# Reshaping an antibody interface on ThiS

A phenylalanine sits on a strand of the Micrococcales thiamine biosynthesis protein ThiS, its aromatic ring close to a loop rich in charged residues. This surface is the target for an antibody Fv.

The target sequence: MPSAPVRVILPGMLRDLVGGVAEIEVESPGETQTVAELLDRAFSGHRILDGKVRDERGQIRRHVKVFVNGEDATRGEGVGAPVPAGARVHIINAVSGG

The starting antibody: VH: EVQLVQSGAEVKKPGESLKISCKGSGYDFIEYAIAWVRQMPGKGLEWMGMINALIDFTRYSPSFQGQVTISADKSITTAYLQWSSLKASDTAMYYCARRPTGPGSPLDYWGQGTLVTVSS VL: DIVMTQTPLSSPVTLGQPASISCRSSQSLVYSKDNNALSWLQQRPGQPPRLLIYKASNRASGVPDRFSGSGAGTDFTLKISRVEAEDVGVYYCMQTLRHPYTFGGGTKVEIK

Computed backbone of the complex, before any changes:
């Protein structure tokens, strides 16, 4: 029985890079995966999109936030944070002062 | 200073609708989630649900799913708790509380509470 | 759901004496190494709850040092080293590990 897919919701400014699609569905290979593994799968073949989210070391960029079911992974384990099957993951550009 | 200011006490009849508010100030509203907590008369605390207004993500306790609506208006830094049809069993004190969005975070600041009385 | 069980239900204490409150969770509250998603709240009569302790052992800002939290996993303790009159109220533990978040049933501290 396949695990429920993870829904990766993109910020509006990045949707043009994937033809205007608001979200990407990503297979969950088990009960959980890391944010890093999720993004590798979600952005496979979308190198420019990946570069807008992660730096060259694979870390989430300073102006970007990744929420796993409403929890800000960047305030915790970052790309190492667990993502359960069926999760909603929101990627946003965080603008300080705003 | 961080403040959560809730709307005033309400006296309602069964079947009426109600929307109560929680206005946050003294902090960056979108950096935190707002939770709603019920305290029935003489009873303990019950987590009803929360909203992360930055990403418009709402989560409900199963006991309250479908019973209330949680929403927010970022432009006025205000969260809401809403019933479409009140019952006498909704009589309680309702608190809003702020939660940092990181893992393991507490409810760190609380509103003063809104007493809702529903009687025929 | 994670069930939070507090003991005692009521703790009458002589002024100046210690109080100790236990909270047990039905599941481990560890969310990362050495970090537990457990908070302690104080509710004085007629007032909203107030955060005392977060992440099992960290005192919130403005909380007197007579309050301390300890424990890990499923077994947690709040201690008040010398109870003062202003400490009268109901104390709750709360877990924020797994949805839905849940509270203990409360412990009433009162002066005898």
């Amino acid at each position: 029985m396949p695990s429920a897919p993870v829904r990766v919701i993109l910020p509006g400014m990045l949707r043009d890079l994937v033809g205007g699609v608001a979200e990407i569905e990503v297979e969950s290979p088990g009960e959980t995966q890391t944010v890093a593994e999720l993004l590798d799968r979600a952005f496979s073949g979308h190198r420019i999109l990946d570069g807008k989210v992660r730096d060259e070391r694979g870390q989430i960029r300073r102006h970007v936030k990744v929420f796993v079911n409403g929890e800000d992974a960047t305030r915790g384990e970052g790309v190492g944070a667990p993502v359960p099957a069926g999760a909603r993951v929101h990627i946003i550009n965080a603008v300080s002062g705003g | 200073e961080v403040q959560l200011v809730q709307s005033g006490a309400e006296v309602k009849k069964p079947g009426e609708s109600l929307k109560i508010s929680c206005k946050g100030s003294g902090y960056d509203f979108i950096e935190y989630a707002i939770a709603w907590v019920r305290q029935m008369p003489g009873k303990g605390l019950e987590w009803m649900g929360m909203i992360n207004a930055l990403i418009d993500f709402t989560r409900y306790s199963p006991s309250f799913q479908g019973q209330v609506t949680i929403s927010a208006d970022k432009s006025i830094t205000t969260a809401y708790l809403q019933w479409s049809s009140l019952k006498a069993s909704d009589t309680a004190m309702y608190y809003c509380a702020r939660r940092p969005t990181g893992p393991g975070s507490p409810l760190d600041y609380w509103g003063q509470g809104t007493l809702v009385t529903v009687s025929s | 759901d994670i069930v939070m069980t507090q003991t005692p239900l009521s703790s009458p204490v002589t002024l100046g004496q210690p109080a100790s409150i236990s909270c047990r969770s039905s599941q481990s509250l560890v969310y990362s190494k050495d970090n537990n998603a457990l908070s302690w709240l104080q509710q004085r009569p007629g007032q909203p709850p107030r955060l005392l302790i977060y992440k099992a052992s960290n005192r919130a800002s403005g909380v007197p040092d007579r309050f301390s939290g300890s424990g890990a996993g499923t077994d947690f303790t709040l201690k008040i080293s010398r109870v003062e009159a202003e400490d009268v109220g109901v104390y709750y533990c709360m877990q924020t590990l797994r949805h839905p978040y849940t509270f203990g049933g409360g412990t009433k501290v009162e002066i005898k």

Every structure and binding effect here is computed, not measured. Numbering runs sequentially along each chain rather than following an antibody scheme. Antibody residues are marked heavy or light, and all others belong to the target.

At the start, heavy L54, I55 and F57 in CDR-H2 cover the patch around target F67, H90 and I92. Heavy E31 forms salt bridges with target K65 and R75, while heavy R99 and light Y101 meet target E71.

## Heavy L54E and I55S

Is a variant with heavy L54E and I55S worth synthesizing for tighter binding? No, it is predicted to bind far worse.

Both original side chains rest on target F67, with the leucine also reaching I92 and the isoleucine H90. The variant cannot be placed reliably, so its contacts are unknown. A charge and a small hydroxyl probably make poor cover for this largely nonpolar patch. The starting design stays.

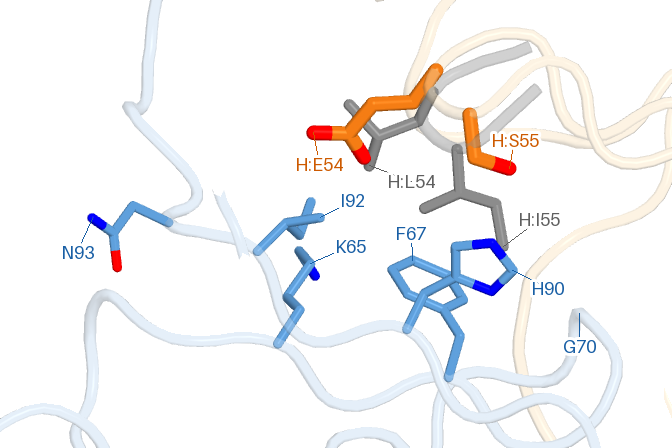
Heavy L54E and I55S laid onto the earlier pose, with old side chains gray, new ones orange, and target residues including F67, H90 and I92 blue. Dashes in these pictures mark polar contacts in a single prediction; the text follows the consensus of the predictions, so the two can differ.

## Heavy L54V and P103R

With heavy L54V and P103R, does the antibody bind more tightly than the starting design? Yes, the prediction is tighter binding.

The valine keeps the leucine's contacts with F67 and I92. In CDR-H3, heavy P103 lies against target G76, whereas the arginine forms a salt bridge with E77, leans on E71 and P82, and makes a backbone hydrogen bond with E71. Heavy E31 adds a backbone hydrogen bond with target R75. A long, positive side chain plausibly suits this acidic loop, though neither replacement is tested alone. Both carry forward.

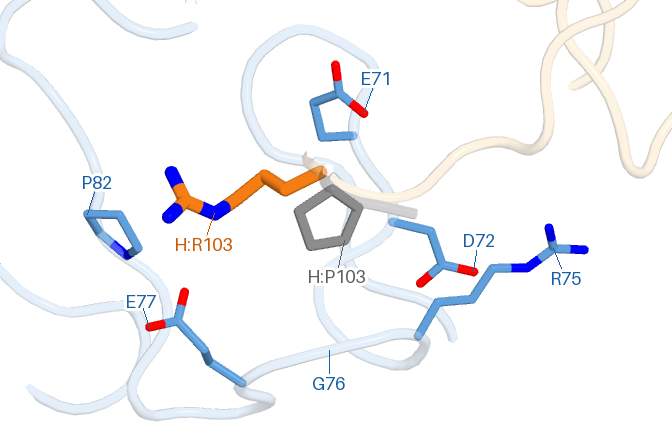
Heavy P103R beside target E71, G76, E77 and P82.

## Heavy R99K and G102P

Are heavy R99K and G102P going to weaken binding? No, the variant is expected to bind better than the best design so far.

Heavy G102 only grazes the target loop, while proline settles against R75 and may stiffen CDR-H3. Heavy I30 gains contact with target G98, and heavy T101 with target F67. These gains apparently outweigh the losses at E71: the lysine does not keep the arginine's salt bridge, and heavy R103 gives up its backbone hydrogen bond. Both replacements are kept.

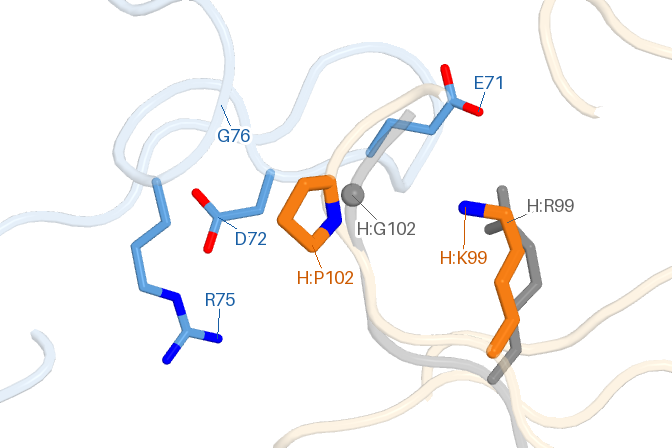
Heavy R99K and G102P near target E71, D72 and R75.

## Heavy F57T and light Y101N

Is heavy F57T with light Y101N an upgrade or a downgrade? A large downgrade in predicted binding.

The ring of heavy F57 spans target N69, G70, R88 and H90, but threonine merely brushes G70 and H90. In CDR-L3, asparagine loses the tyrosine's hydrogen bond to E71. Heavy K99 gains a salt bridge to E71, without rescuing the variant. The missing aromatic surface is a likely cause, and the pair is dropped.

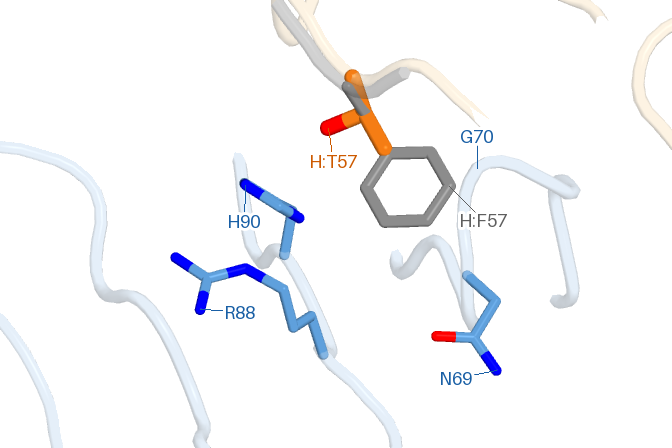
Heavy F57T among target N69, G70, R88 and H90.

## Heavy V54L and light D34G

Do heavy V54L and light D34G undermine what the best design so far does well? No, they build on it, improving modelled binding.

The restored leucine touches F67 and I92, as valine does. Light position 34, in CDR-L1, has no lasting target contact before or after. Elsewhere, light S32 meets target E77, heavy K99 bridges to E71, and heavy T58 gains a backbone hydrogen bond with R88, while heavy I30 leaves G98. Removing the aspartate may ease the approach to an acidic loop, but the leucine could also contribute. Both carry forward.

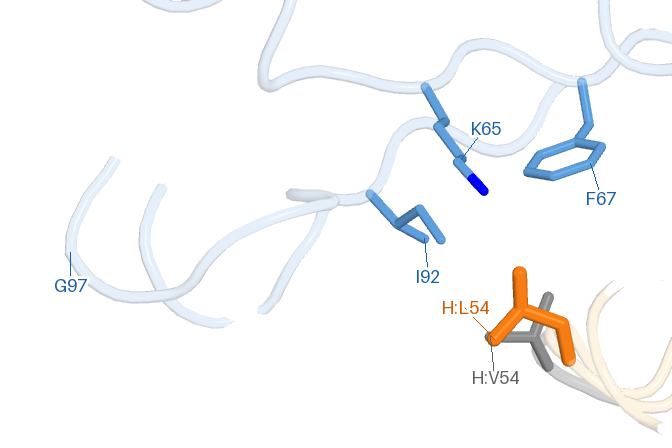
Heavy V54L next to target K65, F67 and I92.

## Heavy T58V and light Y101W

Would heavy T58V with light Y101W be worth making for a tighter grip? Probably not, since computed binding is about unchanged.

Valine in CDR-H2 loses the backbone hydrogen bond with R88. Tryptophan only skims E71, where tyrosine makes a hydrogen bond, and light H99 also slips off E71. These contacts seem dispensable here, but the best design so far stays.

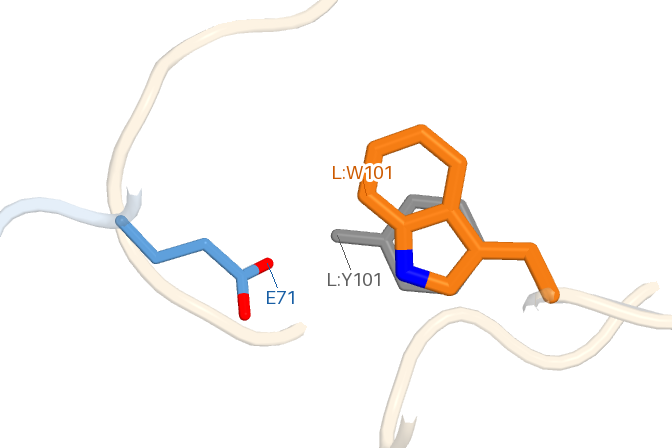
Light Y101W beside target E71.

## Heavy T101S and P102E

Do heavy T101S and P102E make binding tighter? No, it is predicted to be weaker.

Serine preserves threonine's backbone-to-backbone hydrogen bond with D72 but loses its hydrogen bond to R75. Proline lies against D72 and R75, whereas glutamate hardly reaches D72, whose negative charge it shares. Looser contact between CDR-H3 and this loop may explain the result. Neither replacement is kept.

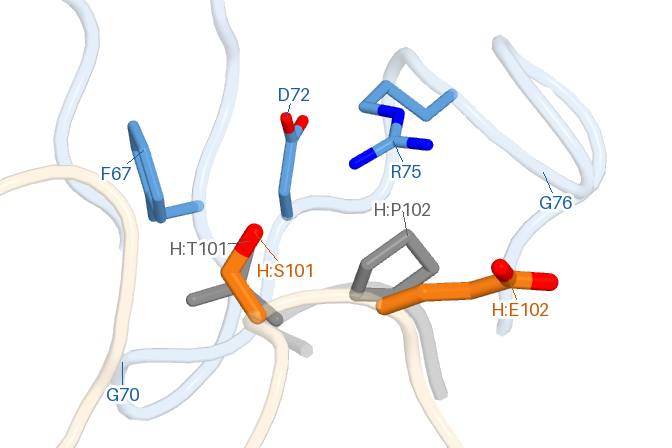
Heavy T101S and P102E near target F67, D72 and R75.

## Heavy I55L and F57Q

Will the variant with heavy I55L and F57Q bind worse? Yes, far worse, according to the prediction.

Heavy I55 covers target F67, H90 and I92, next to the surface under heavy F57. No dependable pose emerges for the variant. Exchanging a ring for a flexible amide probably hurts, consistent with the heavy F57T round, though leucine's different branching may matter too. The pair is discarded.

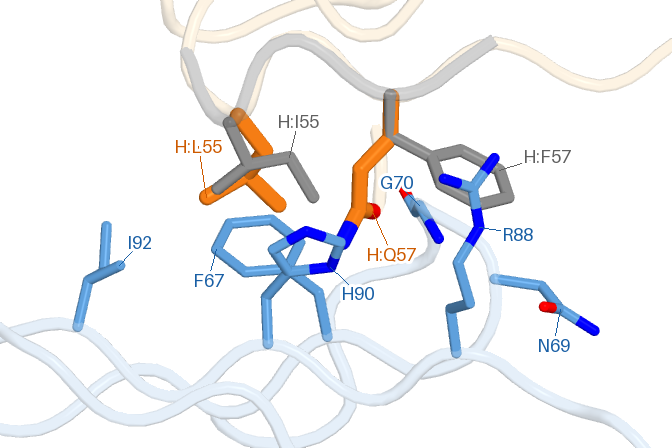
Heavy I55L and F57Q laid onto the earlier pose, by target F67, R88, H90 and I92.

## Heavy T101H and light Y101H

Do heavy T101H and light Y101H amount to an upgrade or a downgrade? Neither, as the modelled result is a sideways move.

The heavy-chain histidine keeps the backbone bond with D72 and trades the hydrogen bond to R75 for contact with F67, which may compensate. The light-chain histidine loses the bond to E71, and heavy T58 its bond with R88. The design stays as it is.

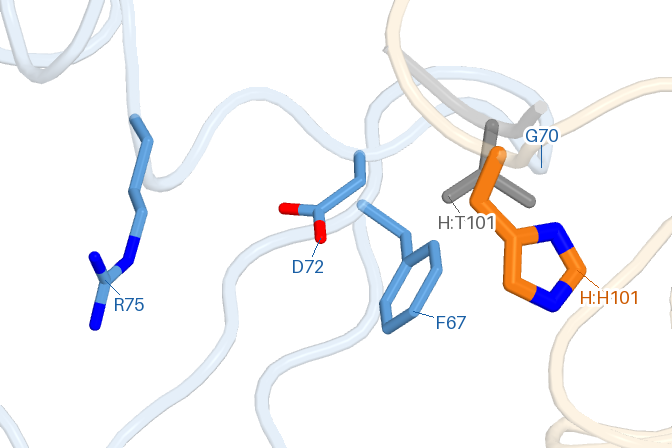
Heavy T101H among target F67, G70, D72 and R75.

## Heavy N52Y and P102T

Does combining heavy N52Y and P102T undermine the best design so far? Yes, predicted binding falls sharply.

In CDR-H2, heavy N52 hydrogen-bonds to the backbone of target G70. Tyrosine instead presses on F67 and G70, while the new threonine keeps proline's contact with R75 but not D72. Heavy L54 loses F67, and heavy E31 its salt bridge with K65, suggesting that the bulky ring displaces its neighbours. Both replacements are set aside.

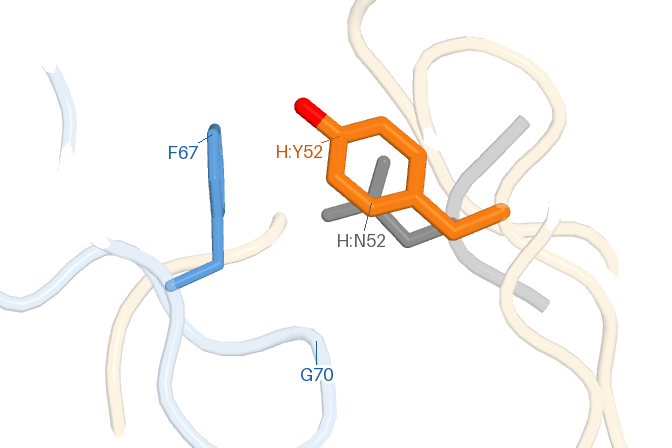
Heavy N52Y beside target F67 and G70.

## Heavy T101S and P102L

If tighter binding is the goal, does heavy T101S with P102L merit synthesis? No, it is expected to bind worse.

Serine again holds the backbone of D72 and loses the bond to R75. Leucine touches R75 but lacks proline's contact with D72. Because both serine variants so far also remove the proline, the two effects cannot be separated. Neither carries forward.

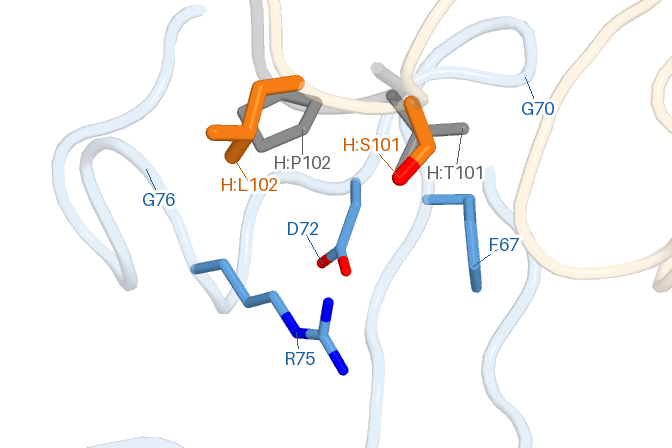
Heavy T101S and P102L near target D72, R75 and G76.

## Heavy K99H and R103I

Does the antibody hold ThiS more tightly with heavy K99H and R103I? No, its computed binding is far weaker.

The lysine's salt bridge with E71 and the arginine's with E77 both disappear, along with contact at P82. Histidine, usually neutral, and nonpolar isoleucine scarcely reach the loop. This supports the inference that its acids favor positive partners, and the charged residues stay.

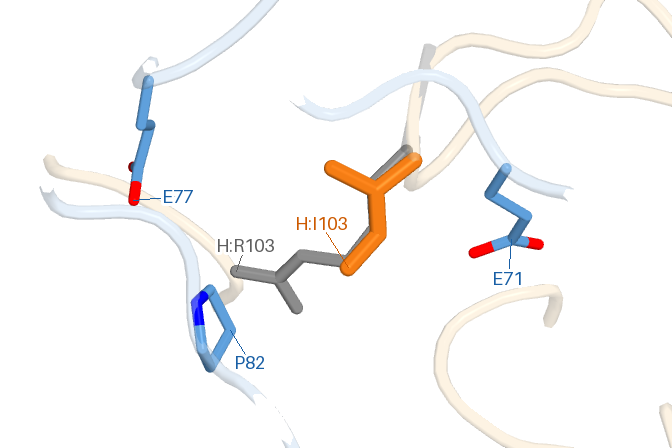
Heavy R103I with target E71, E77 and P82.

## Heavy T101S and P106G

Is binding going to suffer with heavy T101S and P106G? Yes, the predicted loss is large.

This time serine rests against D72 and R75 with neither of threonine's hydrogen bonds. Heavy position 106 makes no stable target contact in either form, yet heavy P102 comes off R75 and heavy R103 off E71. Glycine may loosen a CDR-H3 shape that proline supports. The pair is dropped.

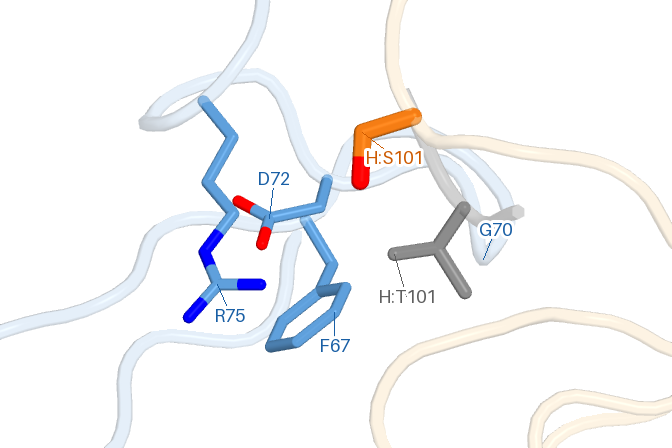
Heavy T101S near target F67, G70, D72 and R75.

## Heavy M50L and light Y101F

Is heavy M50L with light Y101F a step up or down? Neither, since expected binding stays about level.

Heavy M50 only brushes target G70, so leucine has little contact to lose. Phenylalanine lacks the hydroxyl that bonds to E71, again suggesting that this bond matters little. The best design so far is retained.

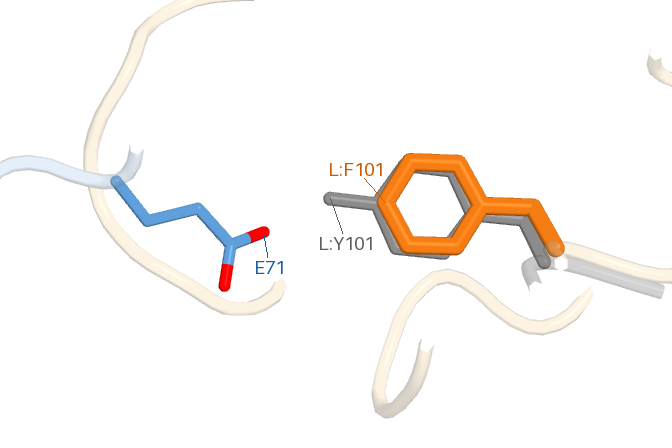
Light Y101F next to target E71.

## Heavy N52Y and R103I

Do heavy N52Y and R103I undercut the best design so far? Yes, they severely weaken predicted binding.

The replacements remove the asparagine that bonds to G70 and the arginine that pairs with E77. The variant's placement is too uncertain to reveal new contacts. Each replacement also appears in another much weaker variant, but never alone, so their shares are unknown. Neither is adopted.

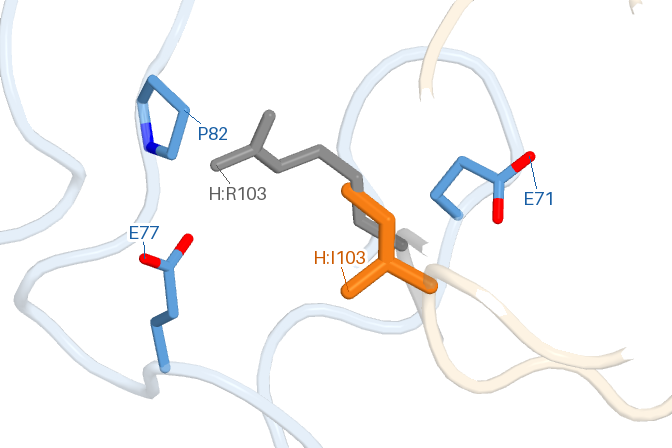
Heavy R103I near target E71, E77 and P82.

## What ThiS wants from a binder

The best design overall comes from the round with heavy V54L and light D34G. It differs from the start by heavy R99K, G102P and P103R and light D34G. It is predicted to bind far better, with a confidently modelled interface.

Its sequence: VH: EVQLVQSGAEVKKPGESLKISCKGSGYDFIEYAIAWVRQMPGKGLEWMGMINALIDFTRYSPSFQGQVTISADKSITTAYLQWSSLKASDTAMYYCARKPTPRGSPLDYWGQGTLVTVSS VL: DIVMTQTPLSSPVTLGQPASISCRSSQSLVYSKGNNALSWLQQRPGQPPRLLIYKASNRASGVPDRFSGSGAGTDFTLKISRVEAEDVGVYYCMQTLRHPYTFGGGTKVEIK

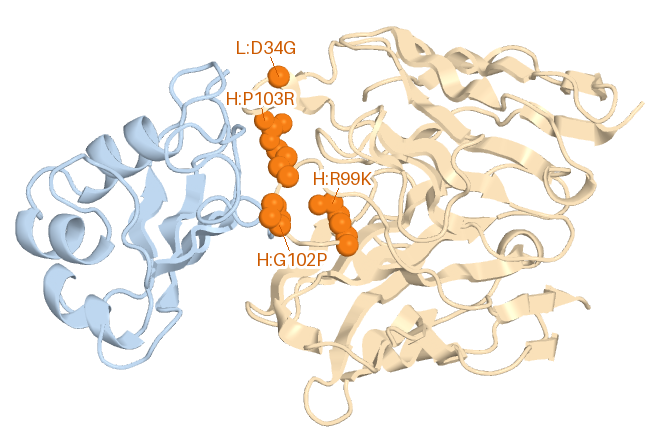
The final complex, with the target pale blue, the antibody pale orange, and side chains that differ from the start as orange spheres.

The predictions favor nonpolar side chains at heavy 54 and 55 over target F67, H90 and I92, an aromatic ring at heavy 57, and a compact asparagine at heavy 52 for the backbone of G70. Around this patch they favor complementary charges: heavy E31 for target K65 and R75, heavy K99 for target E71, and heavy R103 for target E77.

In CDR-H3, they favor threonine or histidine at heavy 101, bonded to the backbone of target D72, and prolines at heavy 102 and 106. Glycine suits light 34, and light 101 tolerates several aromatic rings. Although every round changes two residues, the pattern argues against polar replacements on the nonpolar patch, bulk at heavy 52, removing the positive charges facing the acidic loop, and pairing serine at heavy 101 with the loss of either proline.